The target is YunG from Bacillus.

Target sequence: MDNVKKKQIYDMLIKSWSIETSLKWTSENPAKGQCGVTALVVQEIYGGKIKKMKVGEVWHFYNFIGGQRVDFTETQFNEKLKYMGVESNREEAFADTAEKQYGILKEKITKELKLSFDS

Starting binder sequence: QRLFAALKKMSSIDLFIRLVRLANQYKEARQNGNGGHSSDHEVEKFFREGWEILKELKQRNDEEAQEFYAILSRFLLRELRRHRRRRRRSQ

In silico complex, binder last:
Amino acid sequence: MDNVKKKQIYDMLIKSWSIETSLKWTSENPAKGQCGVTALVVQEIYGGKIKKMKVGEVWHFYNFIGGQRVDFTETQFNEKLKYMGVESNREEAFADTAEKQYGILKEKITKELKLSFDS
Amino acid sequence: QRLFAALKKMSSIDLFIRLVRLANQYKEARQNGNGGHSSDHEVEKFFREGWEILKELKQRNDEEAQEFYAILSRFLLRELRRHRRRRRRSQ
Repeated sequence: MDNVKKKQIYDMLIKSWSIETSLKWTSENPAKGQCGVTALVVQEIYGGKIKKMKVGEVWHFYNFIGGQRVDFTETQFNEKLKYMGVESNREEAFADTAEKQYGILKEKITKELKLSFDS
Repeated sequence: QRLFAALKKMSSIDLFIRLVRLANQYKEARQNGNGGHSSDHEVEKFFREGWEILKELKQRNDEEAQEFYAILSRFLLRELRRHRRRRRRSQ
């Protein structure tokens, strides 16, 4: 996945993230608390694996697509992460994610994806 | 048949996302392939499974499914025409 594609996906996520997809959402930090729900939706659309790592005392979930680390929610952190991730799966990411938040993110990203089909 | 049963259990949003995922896999296969027979398999899979998703969406009696059908059917037809033009140029 090249940098142009990553930017396009990130722009769709920024427009889709809200308080309805994470109770920690703010306009200043829209990715806050979105890692599980985002990893699930990104994997569903783009495939690949889900990985996890400890950040402080909590698990941080992200994607691994085409042999490349893809972490759209890394922007929630004030510091660069030292990636020491281990294998994870959808079941573990769902355990960290409210079902309602996952459904709402899917709805919102679908709205953005529909717009991309007119090009 | 097993594909039909699985698709009937999926929400219309999940059907839309699944077709988007098939489209992404198809585009990657064409970019990474040298236009060989393995690329033809992925192309056939995309169109075959894409049409099955469209048939399921069309049968649903709600506005969301009909909107997705309209968008995805236009997309699928556009990609089919693009694919046919590429095959003719390569033989």

All structures and effects on binding described here are computed estimates, and none has been tested by experiment.

## Candidate 1

The binder substitutions F16Y and R21K are together predicted to impair binding severely. In helix 2, F16 lies against target T110, L113, K114 and F117. Tyrosine hydrogen-bonds to the K114 backbone but loses L113 and F117, while K21 keeps the arginine's contact with target I45. The hydroxyl may suit this largely nonpolar site poorly, although either substitution could be responsible.

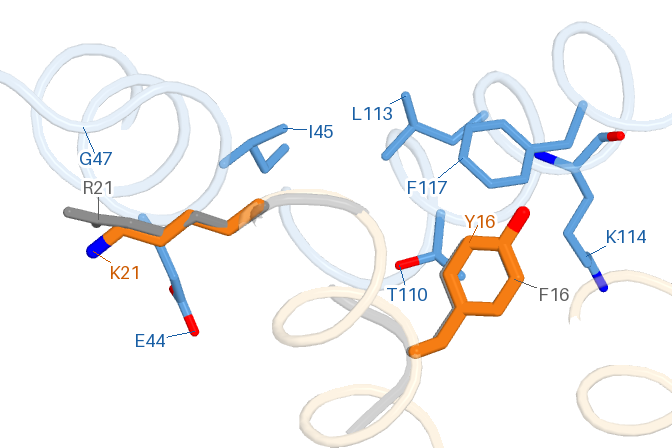
F16Y and R21K near target I45, T110, L113, K114 and F117, with old side chains in gray, new ones in orange and target residues in blue. Dashes in these pictures mark polar contacts in a single prediction; some don't hold up in repeat predictions, and the text doesn't count them.

## Candidate 2

F16S alone ranks far worse than the starting design. Serine only grazes target T110 and no longer reaches L113, K114 or F117, which suggests that the site depends on a large hydrophobic side chain.

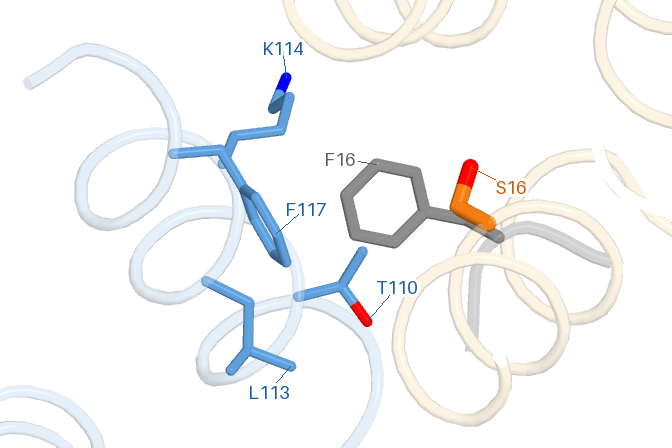
F16S beside target T110, L113, K114 and F117.

## Candidate 3

E67K, in helix 4, is disfavored by the calculation. The glutamate rests against target K114 and forms a salt bridge with it, whereas lysine makes no lasting contact. Losing that charge pair is the likely cost.

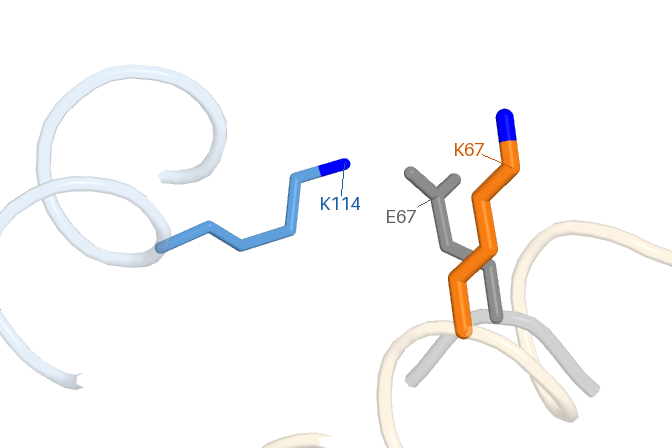
E67K beside target K114.

## Candidate 4

The pair E67H and F68L underperforms in silico. Histidine also gives up the salt bridge to target K114, and the smaller leucine retains K114 but loses the phenylalanine's contact with target T110. Either loss could matter.

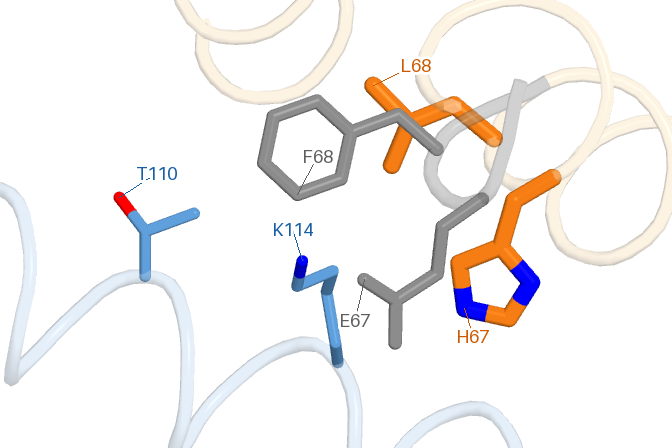
E67H and F68L beside target T110 and K114.

## Candidate 5

R21H is predicted to improve binding. Histidine preserves the contact with target I45 and adds a hydrogen bond to the backbone of target E44. Its compact polar ring may fit this helix end better than the long, flexible arginine. This candidate replaces the starting sequence as the working design.

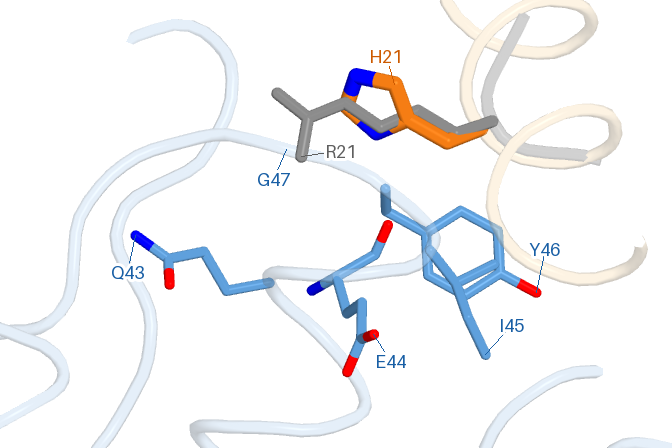
R21H beside target residues Q43 to G47.

## Candidate 6

Combining I13K with I17Y ranks worse than the working design. K13 trades nonpolar contact with target K106 and E107 for a salt bridge to E107. Y17 keeps the isoleucine's neighbors, target E44, I45 and K106, and hydrogen-bonds to T110. However, binder D14 loses its salt bridge to K106 and binder H21 loses E44 and I45, which may outweigh the gains.

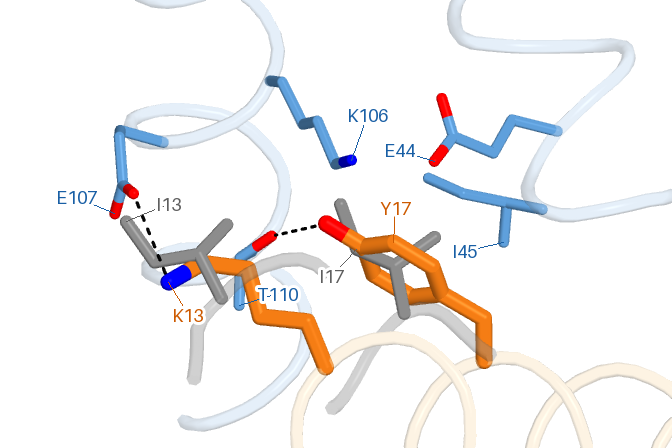
I13K and I17Y among target E44, I45, K106, E107 and T110.

## Candidate 7

The calculation strongly disfavors D14Y. The aspartate forms a salt bridge with target K106, despite lying near the like charge of target E44. The tyrosine variant cannot be placed reliably, so the model does not distinguish lost charge from excess bulk as the cause.

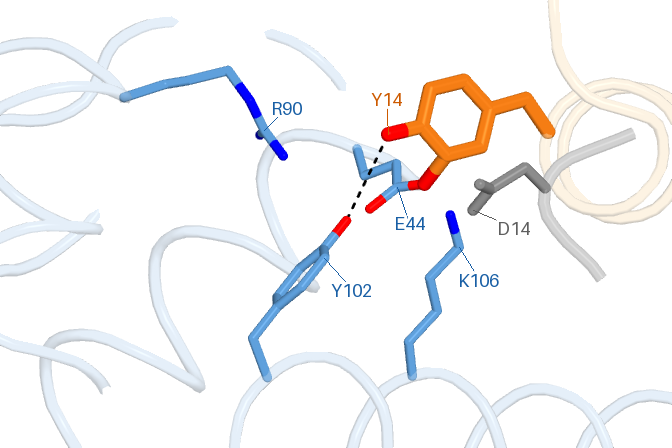
D14Y near target E44, R90, Y102 and K106.

## Candidate 8

F16Y paired with N24W is inferior by the score. Y16 again loses target L113. Tryptophan gives up the asparagine's hydrogen bond to the target I45 backbone, keeps Y46 and extends to M1 and K5, while binder H21 loses its bond to E44. Suspicion falls on the recurring F16Y, though it is not tested alone.

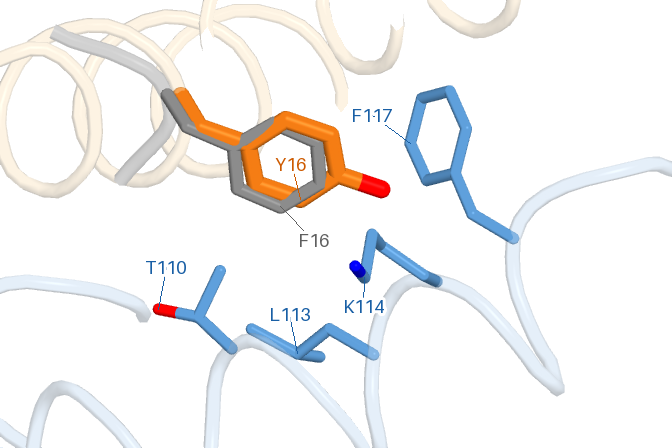
F16Y beside target T110, L113, K114 and F117.

## Candidate 9

Together, I17Y and V20I rank far worse. Y17 again hydrogen-bonds to target T110, and both new side chains reach target L113, with I20 retaining the valine's contact with F117. As in candidate 6, binder H21 is separated from target E44 and I45, suggesting that a tyrosine at 17 crowds its neighbors.

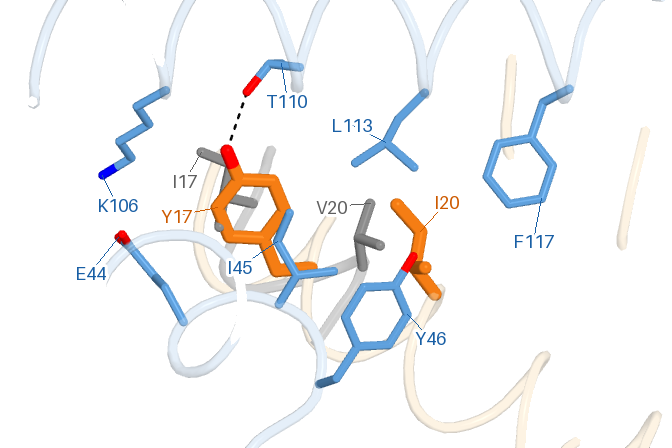
I17Y and V20I among target E44, I45, K106, T110, L113 and F117.

## Candidate 10

L19F with N24Y outperforms the working design in silico. L19 has no persistent partner, whereas phenylalanine reaches target F117. Y24 sheds the asparagine's backbone bond to target I45 but lies against Y46 and K5. The added aromatic surface plausibly compensates for this and for the loss of the bond between binder H21 and target E44. Both substitutions are carried forward, their separate contributions unknown.

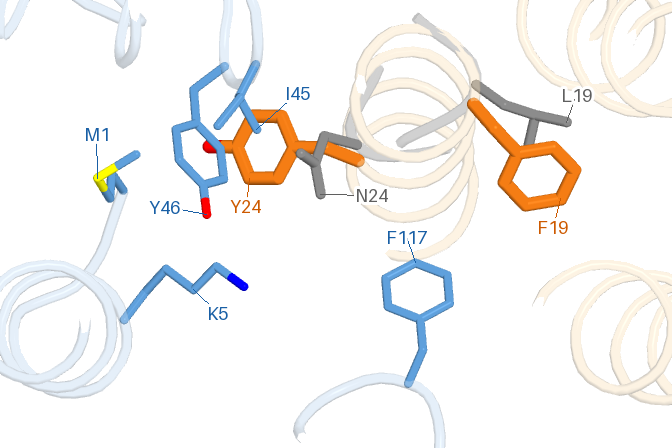
L19F and N24Y near target M1, K5, I45, Y46 and F117.

## Candidate 11

K27E and I71V leave predicted binding essentially unchanged. Neither residue at 27 steadily engages the target, and valine at 71 meets target K114 and F117 as isoleucine does. The working design is retained.

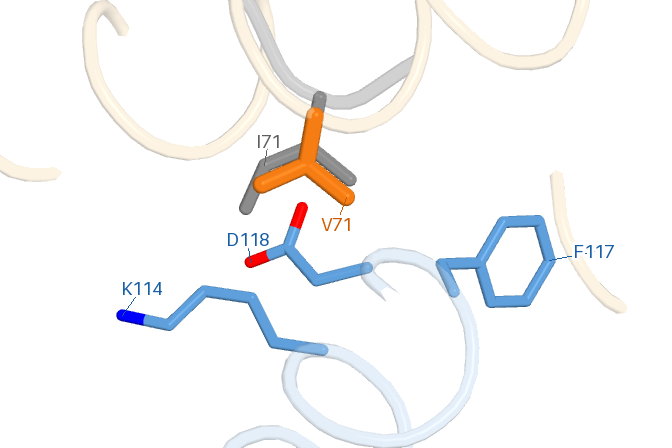
I71V near target K114, F117 and D118.

## Candidate 12

With I13V and Y24I, the candidate ranks about level, and neither is adopted. V13 maintains contact with target K106 and E107, while I24 keeps target Y46 and exchanges K5 for I45. An aromatic ring therefore appears dispensable at 24.

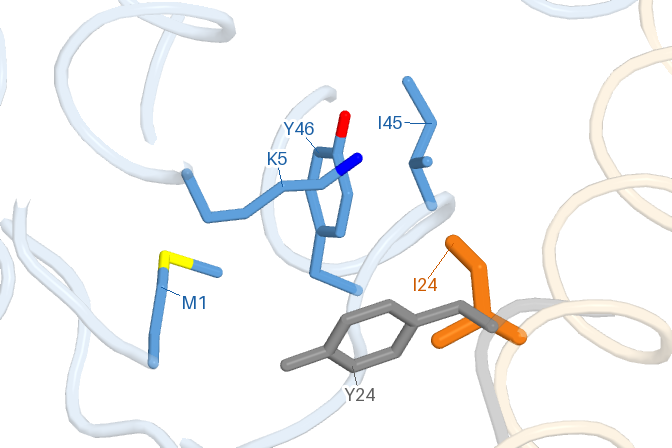
Y24I near target M1, K5, I45 and Y46.

## Candidate 13

The calculation is indifferent to Q25M combined with I71F, so the working design stands. Methionine cannot reproduce the glutamine's hydrogen bond to the target Y46 backbone and only brushes that residue. F71 still meets target K114 and F117, suggesting room for a larger hydrophobic group.

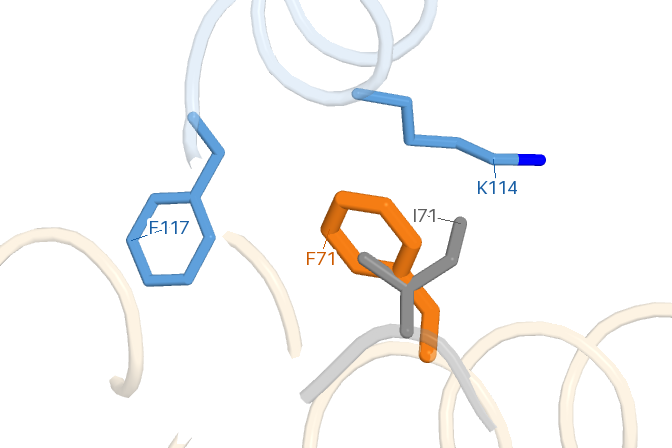
I71F beside target K114 and F117.

## Candidate 14

F16L and E67L are jointly predicted to impair binding greatly. L16 keeps target T110 but loses L113 and K114, and L67 touches K114 without a salt bridge. Both losses echo earlier candidates, and hydrophobicity alone seems unable to replace the ring or the charge.

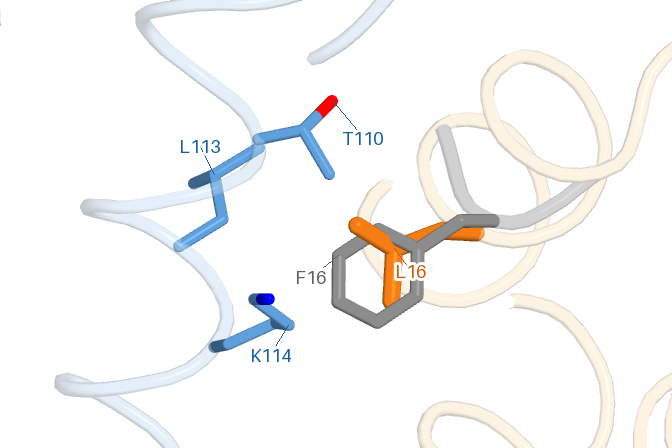
F16L beside target T110, L113 and K114.

## Candidate 15

F16K with F75V is far inferior by the score. Lysine retains only target T110 from the phenylalanine's site and brings a positive charge toward target K114. V75 still touches target F117, so position 16 is the likelier, though unproven, source of the decline.

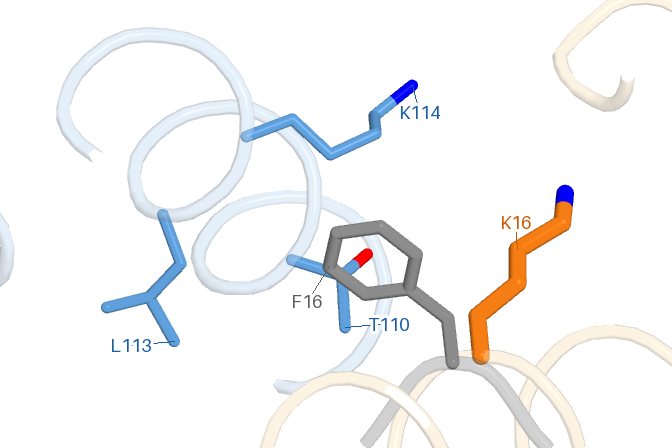
F16K beside target T110, L113 and K114.

## Candidate 16

On its own, I71V ranks on a par with the working design and is not kept. Contact with target K114 and F117 survives, so the isoleucine's extra methyl group apparently contributes little.

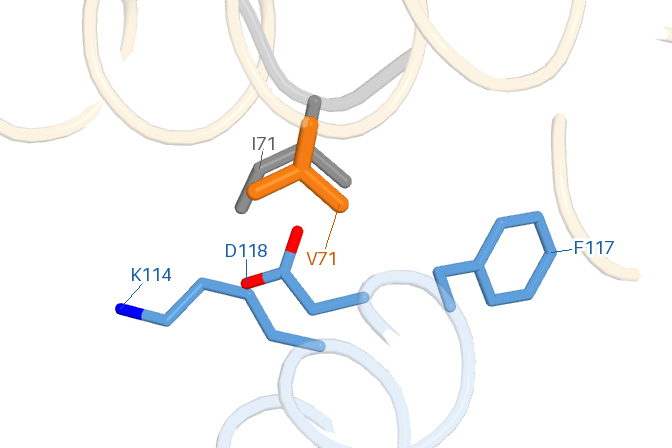
I71V alone near target K114, F117 and D118.

## Candidate 17

H21T and R74H underperform in silico. Threonine preserves the histidine's contact and backbone hydrogen bond with target I45 and adds a bond to the E44 backbone. H74 replaces a salt bridge to target D118 with a hydrogen bond and close contact, while binder R78 gains a salt bridge there. These exchanges do not clearly explain the result.

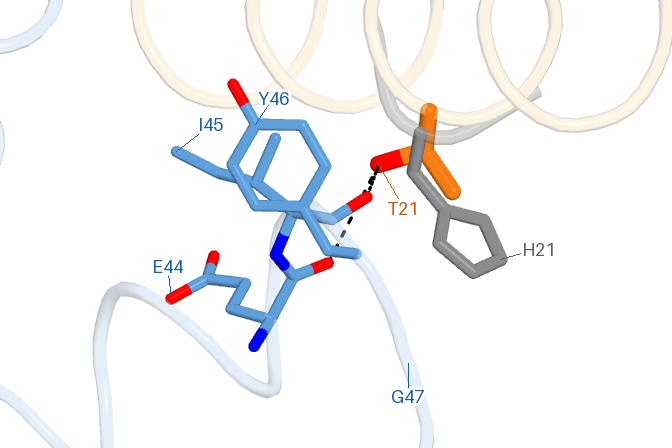
H21T beside target E44, I45, Y46 and G47.

## Candidate 18

A23K together with L72A is favored by the calculation. Where A23 scarcely reaches target F117, lysine lies along it and hydrogen-bonds to its backbone. A72 largely withdraws from the same residue, while binder F16 regains it and binder R78 pairs with target D118. The smaller residue may make room for this arrangement, but neither substitution is isolated. Both enter the working design.

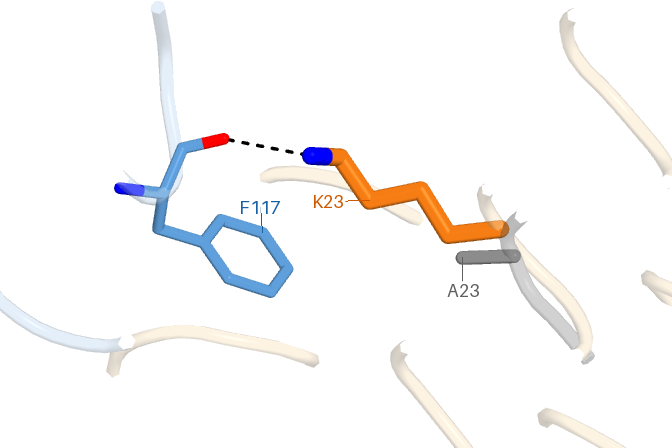
A23K beside target F117.

## Candidate 19

I13L and K27E make no appreciable difference to the ranking and are not retained. Leucine extends the isoleucine's contact with target E107 to K106 and T110, although binder V20 loses target F117. Position 27 again has no stable partner.

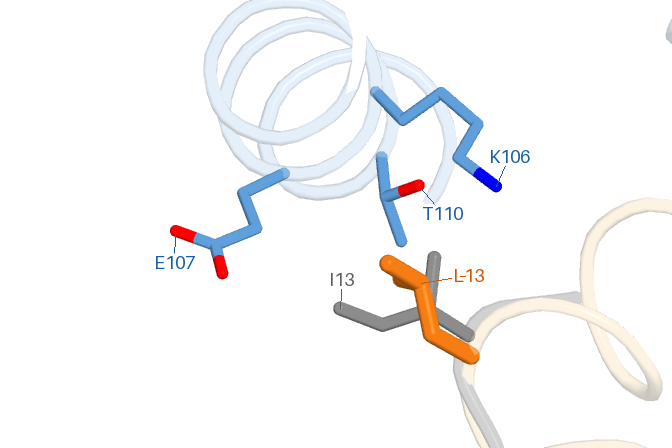
I13L beside target K106, E107 and T110.

## The resulting design and the target's preferences

The best design overall is candidate 18, which carries L19F, R21H, A23K, N24Y and L72A. It ranks far better than the starting design, and its interface is modeled with confidence.

Final binder sequence: QRLFAALKKMSSIDLFIRFVHLKYQYKEARQNGNGGHSSDHEVEKFFREGWEILKELKQRNDEEAQEFYAIASRFLLRELRRHRRRRRRSQ

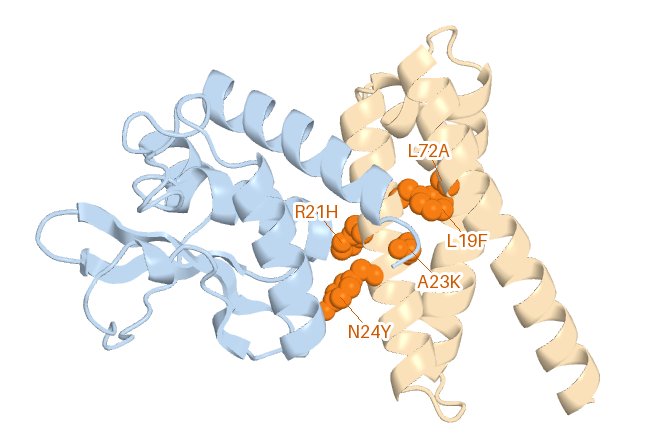
The final complex, with the target in pale blue, the binder in pale orange and side chains that differ from the start as orange spheres.

The predictions favor a hydrophobic center built on binder F16, set against target T110, L113, K114 and F117. Every candidate that replaces it, whether with serine, leucine, lysine or tyrosine, ranks lower. Target F117 is further enclosed by binder F19, V20, I71 and F75, with K23 also bonding to its backbone. Along target E44, I45 and Y46, the favored arrangement is isoleucine at binder position 17, histidine at 21 and a sizable hydrophobic residue, such as tyrosine or isoleucine, at 24.

Around this center, the calculations favor complementary charges: binder D14 for target K106, E67 for K114, and R74 and R78 for D118. Positions 13 and 71 appear to accept several hydrophobic side chains, and position 27 either charge. The changes to avoid, on these predictions, are replacing F16, removing the acids at 14 or 67, and introducing tyrosine at 17, where a new hydrogen bond comes with the loss of neighboring contacts.